How does a protein grip a surface that is oily in one place and charged just beside it? Nonpolar side chains gain from being buried, but charged groups give up their water reluctantly and need suitable partners in return. That is the problem at this largely helical site on an HPt domain-containing protein from Chloroflexota, where leucines, alanines and a methionine lie among acidic and basic residues.

The target sequence is: MTQSYADKDSTTLPIWDRAAALRRLDGDEALLSELMDMLLNQIEEGIAHFAEAIERGDARGVEQTAHSLKGASASLGAERFRQCAFHLEQIGRSGDLSDAANALAKLREEAHLLRQAFRS

The starting binder, a 122-residue nanobody, is: QVQLVESGGGLVQAGGSLRLSCAASGSIFGILVMGWYRQAPGKQRELVAVINSNGLKKYADSVEGRSTISSDNAKNTVYLQLSSLKPEDTAVYYCNAVVPRDSDPGDLRRYWGQGTQVTVSS

Predicted structure:
Amino acid sequence: MTQSYADKDSTTLPIWDRAAALRRLDGDEALLSELMDMLLNQIEEGIAHFAEAIERGDARGVEQTAHSLKGASASLGAERFRQCAFHLEQIGRSGDLSDAANALAKLREEAHLLRQAFRS
Amino acid sequence: QVQLVESGGGLVQAGGSLRLSCAASGSIFGILVMGWYRQAPGKQRELVAVINSNGLKKYADSVEGRSTISSDNAKNTVYLQLSSLKPEDTAVYYCNAVVPRDSDPGDLRRYWGQGTQVTVSS
Repeated sequence: MTQSYADKDSTTLPIWDRAAALRRLDGDEALLSELMDMLLNQIEEGIAHFAEAIERGDARGVEQTAHSLKGASASLGAERFRQCAFHLEQIGRSGDLSDAANALAKLREEAHLLRQAFRS
Repeated sequence: QVQLVESGGGLVQAGGSLRLSCAASGSIFGILVMGWYRQAPGKQRELVAVINSNGLKKYADSVEGRSTISSDNAKNTVYLQLSSLKPEDTAVYYCNAVVPRDSDPGDLRRYWGQGTQVTVSS
């Protein structure tokens, strides 16, 4: 058990906790597969919206998009991605988008990893 | 807690169509997805179609091209239109809602209706 703030980052978590997501759905593999497809589609759309909102300086749009992805990913065992979405939500809420491009790049990478985990 | 009431089942000739309805009531805020399952005699229950709050839809291979799921958010109702019905579509059709718990979004609750019978005669 770790007590360090540095030890609670997303890299110690699985990219996708399929077992936890499946248990929450009472072992319903067909539903899990469809919900993951839906989530990955929503993430792709969200990434495009983030890029547009950041370019426009639209902090509210960043916050709202991030909030939506945070909720959806939490339910389906994608905690690493959820943390990236939460970080963008905090950036949007602050009104200061100076770190948003870097946070979006991290979220993009985690989305790619999540898609790979789902496909394997 | 969520209550689901299905309707629209019945007896229909092969090649015919039916529209099933599922009205949701109770604590319906935060429903993640709603969907339809069916269970034929002697078979396991199977997923038919799902729709999320953004209107994105997915279908099982067995009904793709012959079914359409849709929602009416004003009435908190989800529909399943079945067309080109075959005797093998005979089943009890169940509505299902997946709802994250308010205090812990990773804690999913599933609610089921009582089912509506669809019988397709040859």

Residues are numbered sequentially along each chain, without an antibody numbering scheme. All structures and effects on binding here come from computation, and none is measured. Each round alters the parent, meaning the best design so far. Changes are always in the binder.

Round 1. What happens when CDR1 receives L32F and V33S together?

Result: The pair is expected to enhance affinity, and this design becomes the parent. Binder L32 only grazes target S75, whereas F32 rests against L35, S75 and L76. Next door, S33 gives up most of valine's contact with target L35 and M38. The ring may suit this leucine-rich patch, but the round cannot divide the credit between the changes.

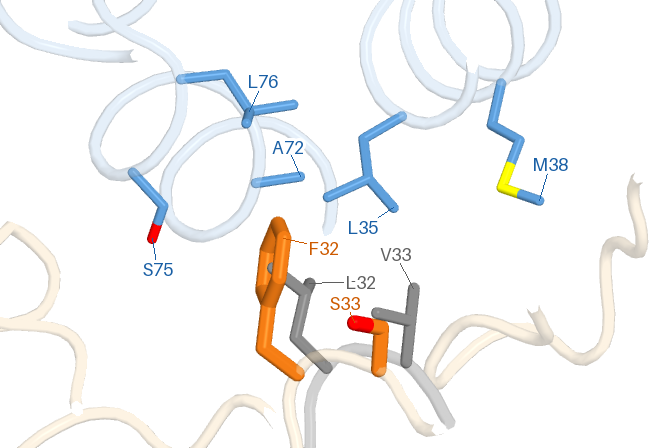
L32F and V33S near target L35, M38, S75 and L76, with old side chains gray, new ones orange and target residues blue. Here and below, any dashes link polar atoms that lie close in one sampled model; the description keeps to bonds found in a majority of the models.

Round 2. How does CDR2 respond to N52S with K57T?

Result: The variant is a much poorer predicted binder. The parent's N52 lies against target M38 and hydrogen-bonds to Q42, while the shorter serine hardly reaches M38 and makes no such bond. Binder L56 also loses Q42. Position 57 is peripheral with either residue, so shortening 52 is the likelier cause, though it is not tested alone.

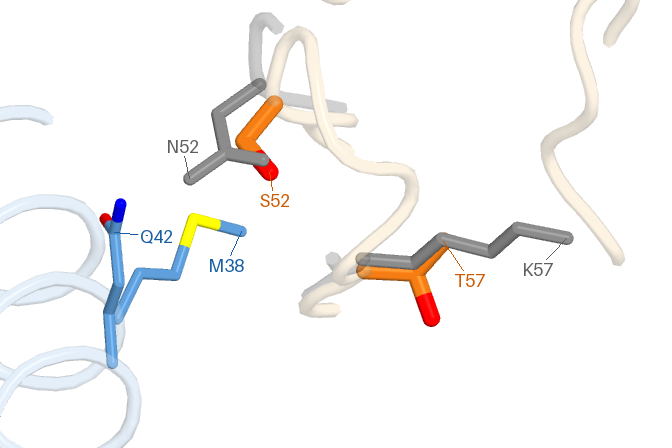
N52S and K57T with target M38 and Q42.

Round 3. What does one extra carbon do in CDR2, with V50I?

Result: It is expected to hurt. Binder V50 touches target L31, and isoleucine extends that contact to E34, L35 and M38, but binder N52 loses its hydrogen bond to Q42. Perhaps the added bulk nudges the loop out of place. More contact need not mean a better fit.

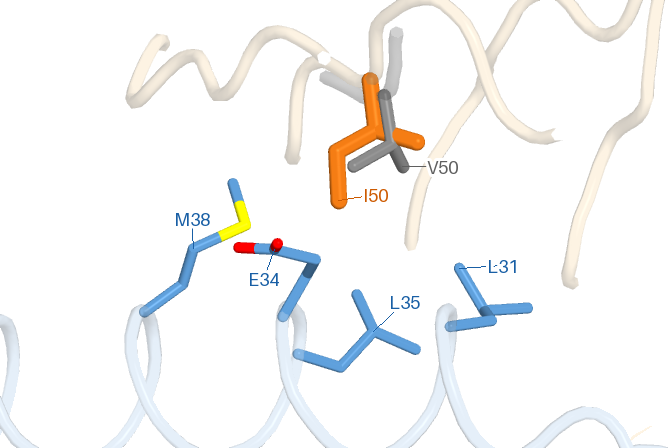
V50I among target L31, E34, L35 and M38.

Round 4. What follows from K58Y in CDR2 and L108Y in CDR3?

Result: The calculation strongly disfavors the pair. In the parent, K58 lies along target E34 and M38 and forms a salt bridge with D37, while L108 sits against R24 and S75. Tyrosine removes the charge at one site and adds bulk at the other. The variant cannot be placed reliably on the target, so either explanation remains a guess.

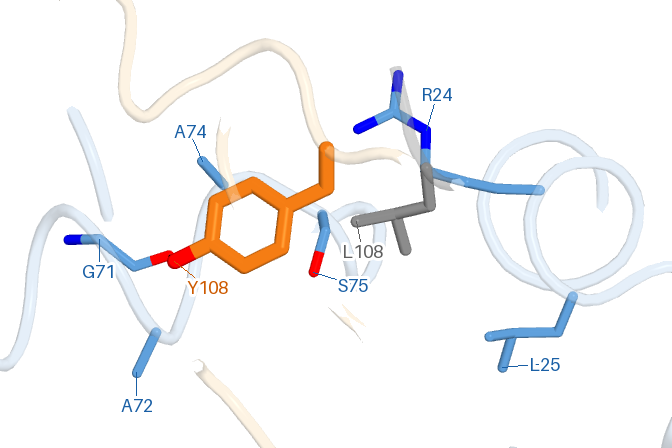
L108Y with target R24, L25, A74 and S75.

Round 5. Back in CDR1, what comes of F32Y plus S33G?

Result: This design is far less likely to bind, by the model. The parent's F32 meets target L35, S75 and L76, and S33 just brushes L35, but no dependable complex emerges for the variant. A hydroxyl is added to the ring and glycine may loosen the loop, and their effects cannot be separated here.

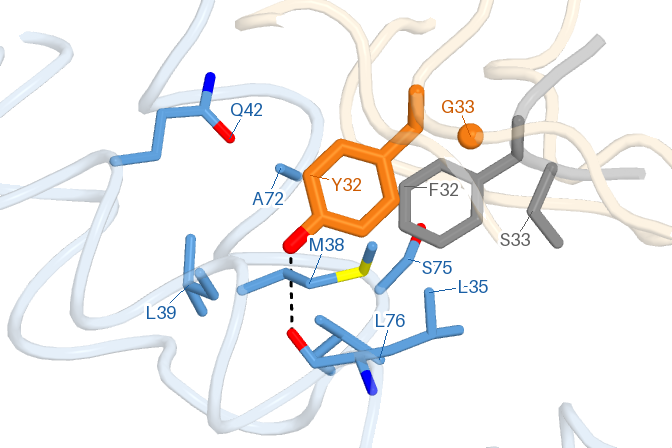
F32Y and S33G near target L35, M38, S75 and L76.

Round 6. How do G106W and R110Y fare in CDR3?

Result: They are expected to reduce affinity sharply. Binder G106 hydrogen-bonds through its backbone to target R24. Binder R110 lies against L25, D26 and D28, with a hydrogen bond to the L25 backbone and a salt bridge to D28. The variant's position on the target is uncertain, but losing a positive charge beside this acidic loop is a plausible cost.

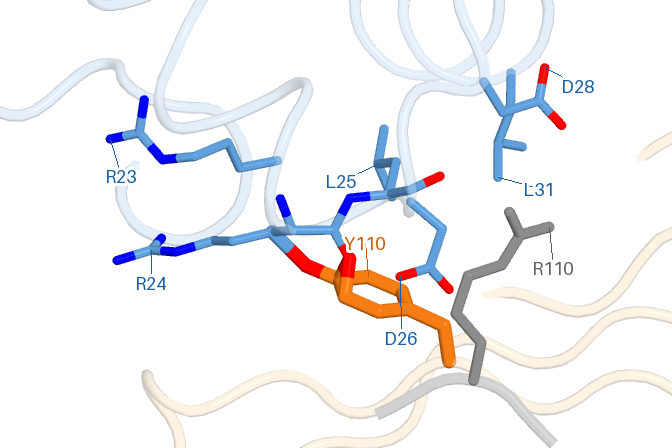
R110Y beside target R24, L25, D26 and D28.

Round 7. What about V50L and K58N, both in CDR2?

Result: The combination is disfavored by the calculation. Like isoleucine, L50 reaches target L31, E34, L35 and M38, and binder N52 again loses its bond to Q42. Binder N58 hydrogen-bonds to E34 and D37, but a neutral amide cannot reproduce lysine's salt bridge. Crowding, lost charge or both may be responsible.

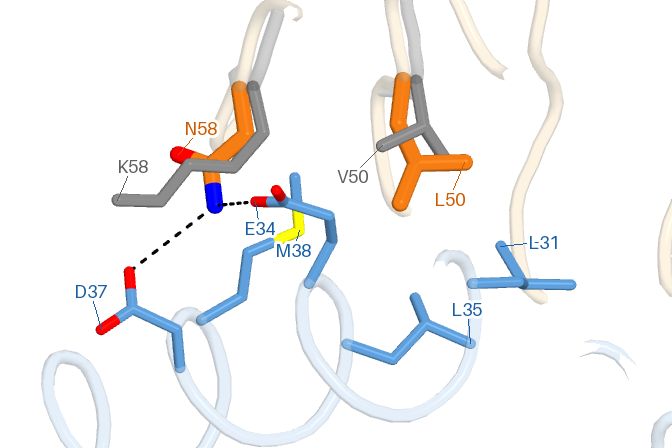
V50L and K58N with target L31, E34, L35, D37 and M38.

Round 8. What do N54A and L56Y do in the same loop?

Result: The variant is a better predicted binder and takes over as parent. Binder L56 touches target M38 and Q42; tyrosine keeps these, adds N41 and E45, and hydrogen-bonds to E45. A54 largely withdraws from Q42. The ring's wider coverage of the helix is an appealing explanation, although alanine may contribute. Binder N52 loses its Q42 bond here too, so that bond is apparently dispensable.

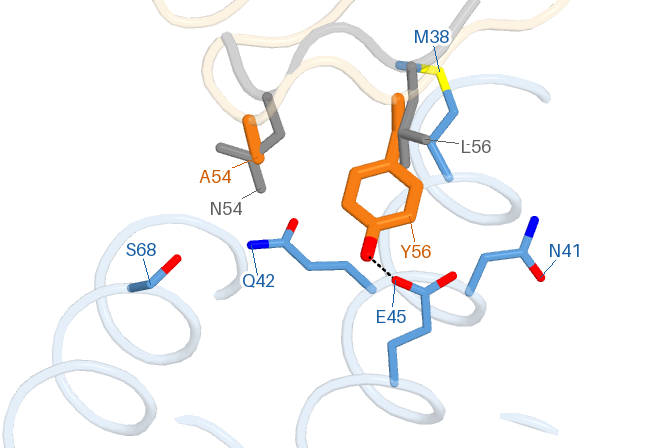
N54A and L56Y along target M38, N41, Q42 and E45.

Round 9. What if one ring gains a hydroxyl and another loses one, with F32Y in CDR1 and Y56F in CDR2?

Result: Predicted affinity is essentially unchanged, and the parent stays. Binder Y32 keeps phenylalanine's contacts and adds a hydrogen bond to the backbone of target A72. F56 covers the same residues as tyrosine but cannot hydrogen-bond to E45. Either both hydroxyls matter little or their effects cancel. Since Y32 is tolerated here, suspicion for round 5 shifts toward S33G, though the parents differ.

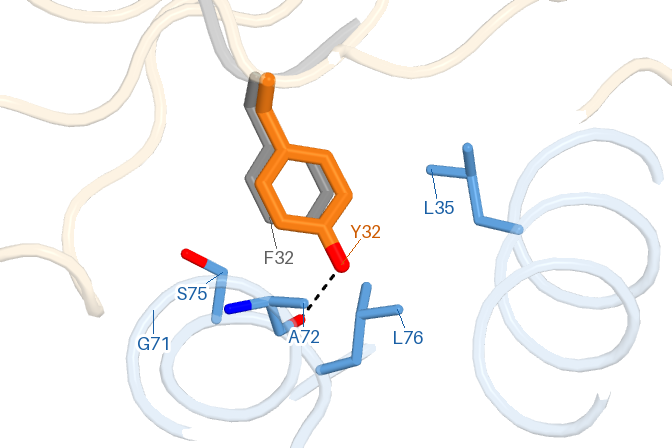
F32Y with target L35, A72, S75 and L76.

Round 10. What is the effect of N52W in CDR2?

Result: The model rates this variant far less likely to bind. Asparagine touches target M38, while tryptophan spreads across L35, M38, L39, A72 and L76. That looks like good nonpolar burial, so the contacts do not explain the result. One possibility is that so large a ring fits only with strain.

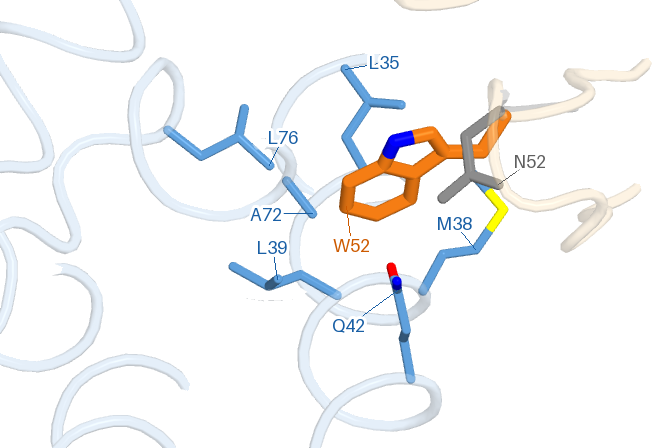
N52W among target L35, M38, L39, A72 and L76.

Round 11. How does CDR2 take I51D with K58H?

Result: These changes are expected to hurt badly. Binder H58 touches and hydrogen-bonds to target E34, but lysine's D37 salt bridge and M38 contact are gone. I51 hardly meets the target, and D51 has no consistent contact. Isoleucine at this position usually faces a nanobody's core, so aspartate could also disturb the fold.

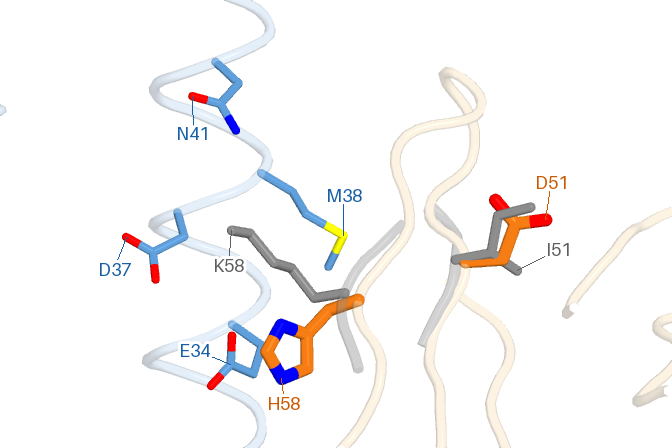
I51D and K58H near target E34, D37 and M38.

Round 12. What does R110F do on its own in CDR3?

Result: It is strongly disfavored by the calculation. Phenylalanine can supply neither arginine's hydrogen bond to the target L25 backbone nor its salt bridge to D28, and the model finds no convincing way to seat the variant. This suggests that losing R110 could have been enough to explain round 6.

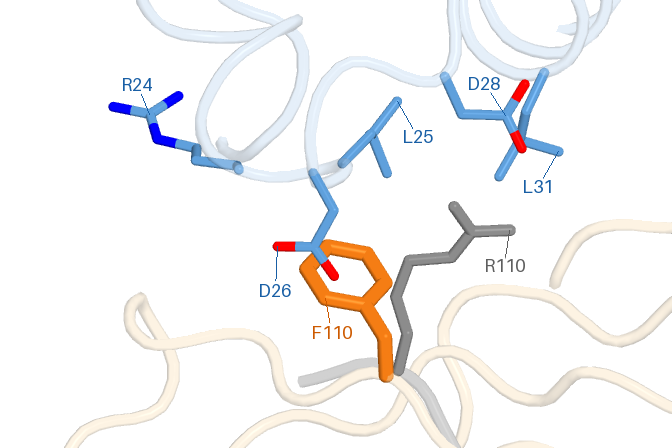
R110F laid onto the parent's pose, with target L25, D26 and D28.

Round 13. And V98R together with R110K, both in CDR3?

Result: A large drop in affinity is predicted. Binder V98 touches target L25; as arginine it takes over the L25 backbone hydrogen bond, reaches L31 and pairs with D26. K110 also pairs with D26, abandoning D28. Meanwhile binder P105 loses A74 and L108 loses R24. Positive charge near the acidic loop seems insufficient, and its placement probably matters.

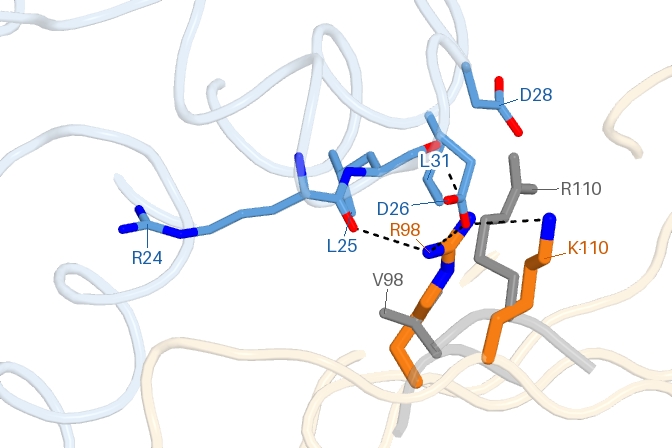
V98R and R110K with target L25, D26, D28 and L31.

Round 14. What does K57R do in CDR2?

Result: The calculation is about indifferent, so the parent is retained. Lysine and arginine both merely skim target M38. Exchanging one long, positive side chain for another at the margin appears to leave the interface as it was.

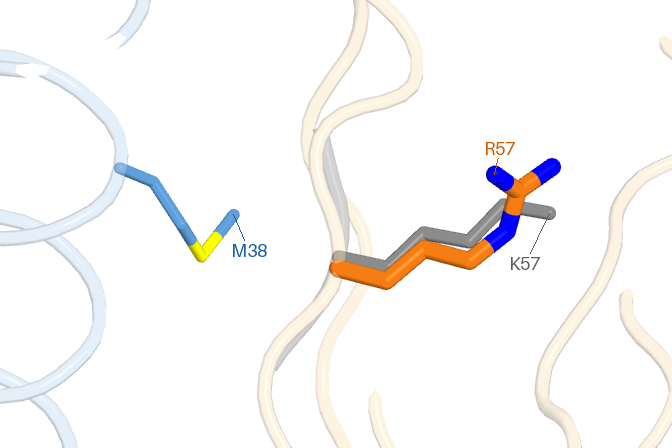
K57R near target M38.

Round 15. What happens with G106Y in CDR3?

Result: The change is expected to help, and it is carried into a new parent. Binder Y106 preserves glycine's backbone hydrogen bond to target R24. Its ring now lies against R24 and A74, and it hydrogen-bonds to E79 and R82. Tyrosine plausibly suits this spot because it offers a flat face for burial and a hydroxyl that can both donate and accept. With no accompanying change, the predicted gain belongs to this one.

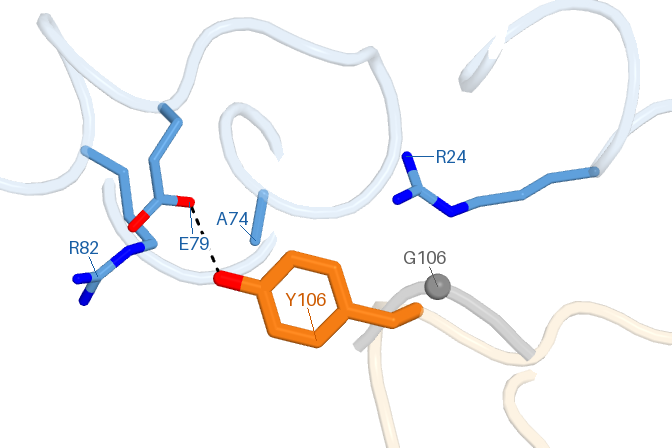
G106Y with target R24, A74, E79 and R82.

Round 16. How does R110S fare in the same loop?

Result: The serine variant is a far poorer predicted binder. S110 scarcely reaches target D26 and L31, and arginine's bonds to L25 and D28 disappear. Binder R45 picks up a salt bridge with D28, but Y37 loses its hydrogen bond there, F32 loses L35 and L47 loses A30. Such scattered effects suggest that R110 helps orient the whole nanobody.

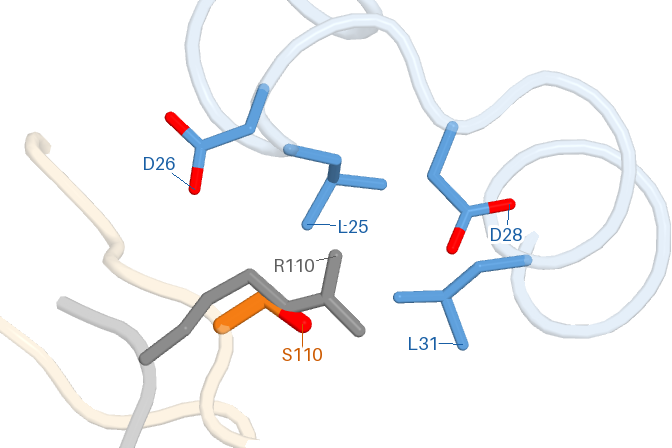
R110S with target L25, D26, D28 and L31.

Round 17. What if CDR1 regains its original leucine, with F32L?

Result: Expected affinity stays about level, and the parent stands. Binder L32 keeps target A72 and S75 but loses L35 and L76. The ring's extra contacts therefore seem to add little in this background, a caution against crediting F32 alone for round 1.

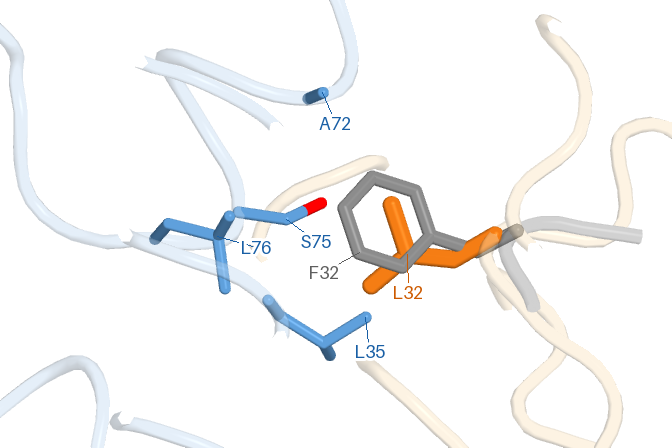
F32L with target L35, A72, S75 and L76.

The best design overall comes from round 15 and carries L32F, V33S, N54A, L56Y and G106Y. It is a much better predicted binder than the starting nanobody, and its interface is modelled with confidence.

Its sequence is: QVQLVESGGGLVQAGGSLRLSCAASGSIFGIFSMGWYRQAPGKQRELVAVINSAGYKKYADSVEGRSTISSDNAKNTVYLQLSSLKPEDTAVYYCNAVVPRDSDPYDLRRYWGQGTQVTVSS

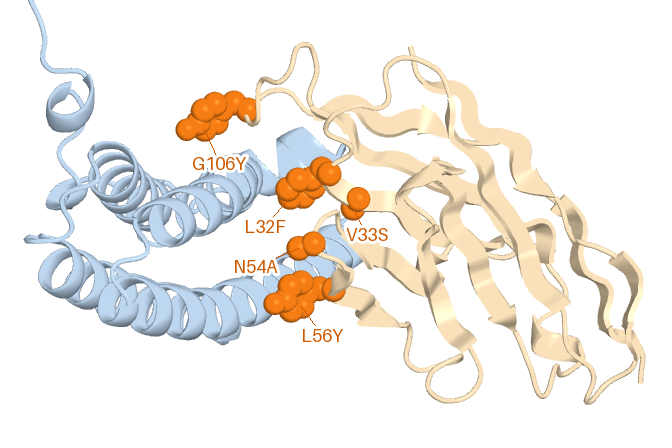
The final complex, with the target pale blue, the binder pale orange and side chains that differ from the start as orange spheres.

So what does this target want from a binder? The predictions most clearly favor arginine at binder 110, reaching the target's L25 backbone and D28, which framework Y37 also hydrogen-bonds. They favor tyrosine at 106, against R24, A74, E79 and R82, with P105 and L108 holding the neighboring surface around S75.

Along the helix bearing target M38, they favor an aromatic ring at binder 56 and lysine at 58 opposite D37, although both positions were varied only in paired changes. Valine at 50 and asparagine at 52 suit the space near target L31 and M38, with framework L47 covering A30, L31 and E34. Position 32 accepts phenylalanine or leucine, and 57 accepts lysine or arginine.

The predictions argue against replacing R110, enlarging V50 or putting tryptophan at 52, and less directly against serine at 52, glycine at 33, aspartate at 51 or losing the charge at 58. They favor extending the interface at its edges while keeping its central residues modest in size and its salt bridges in place.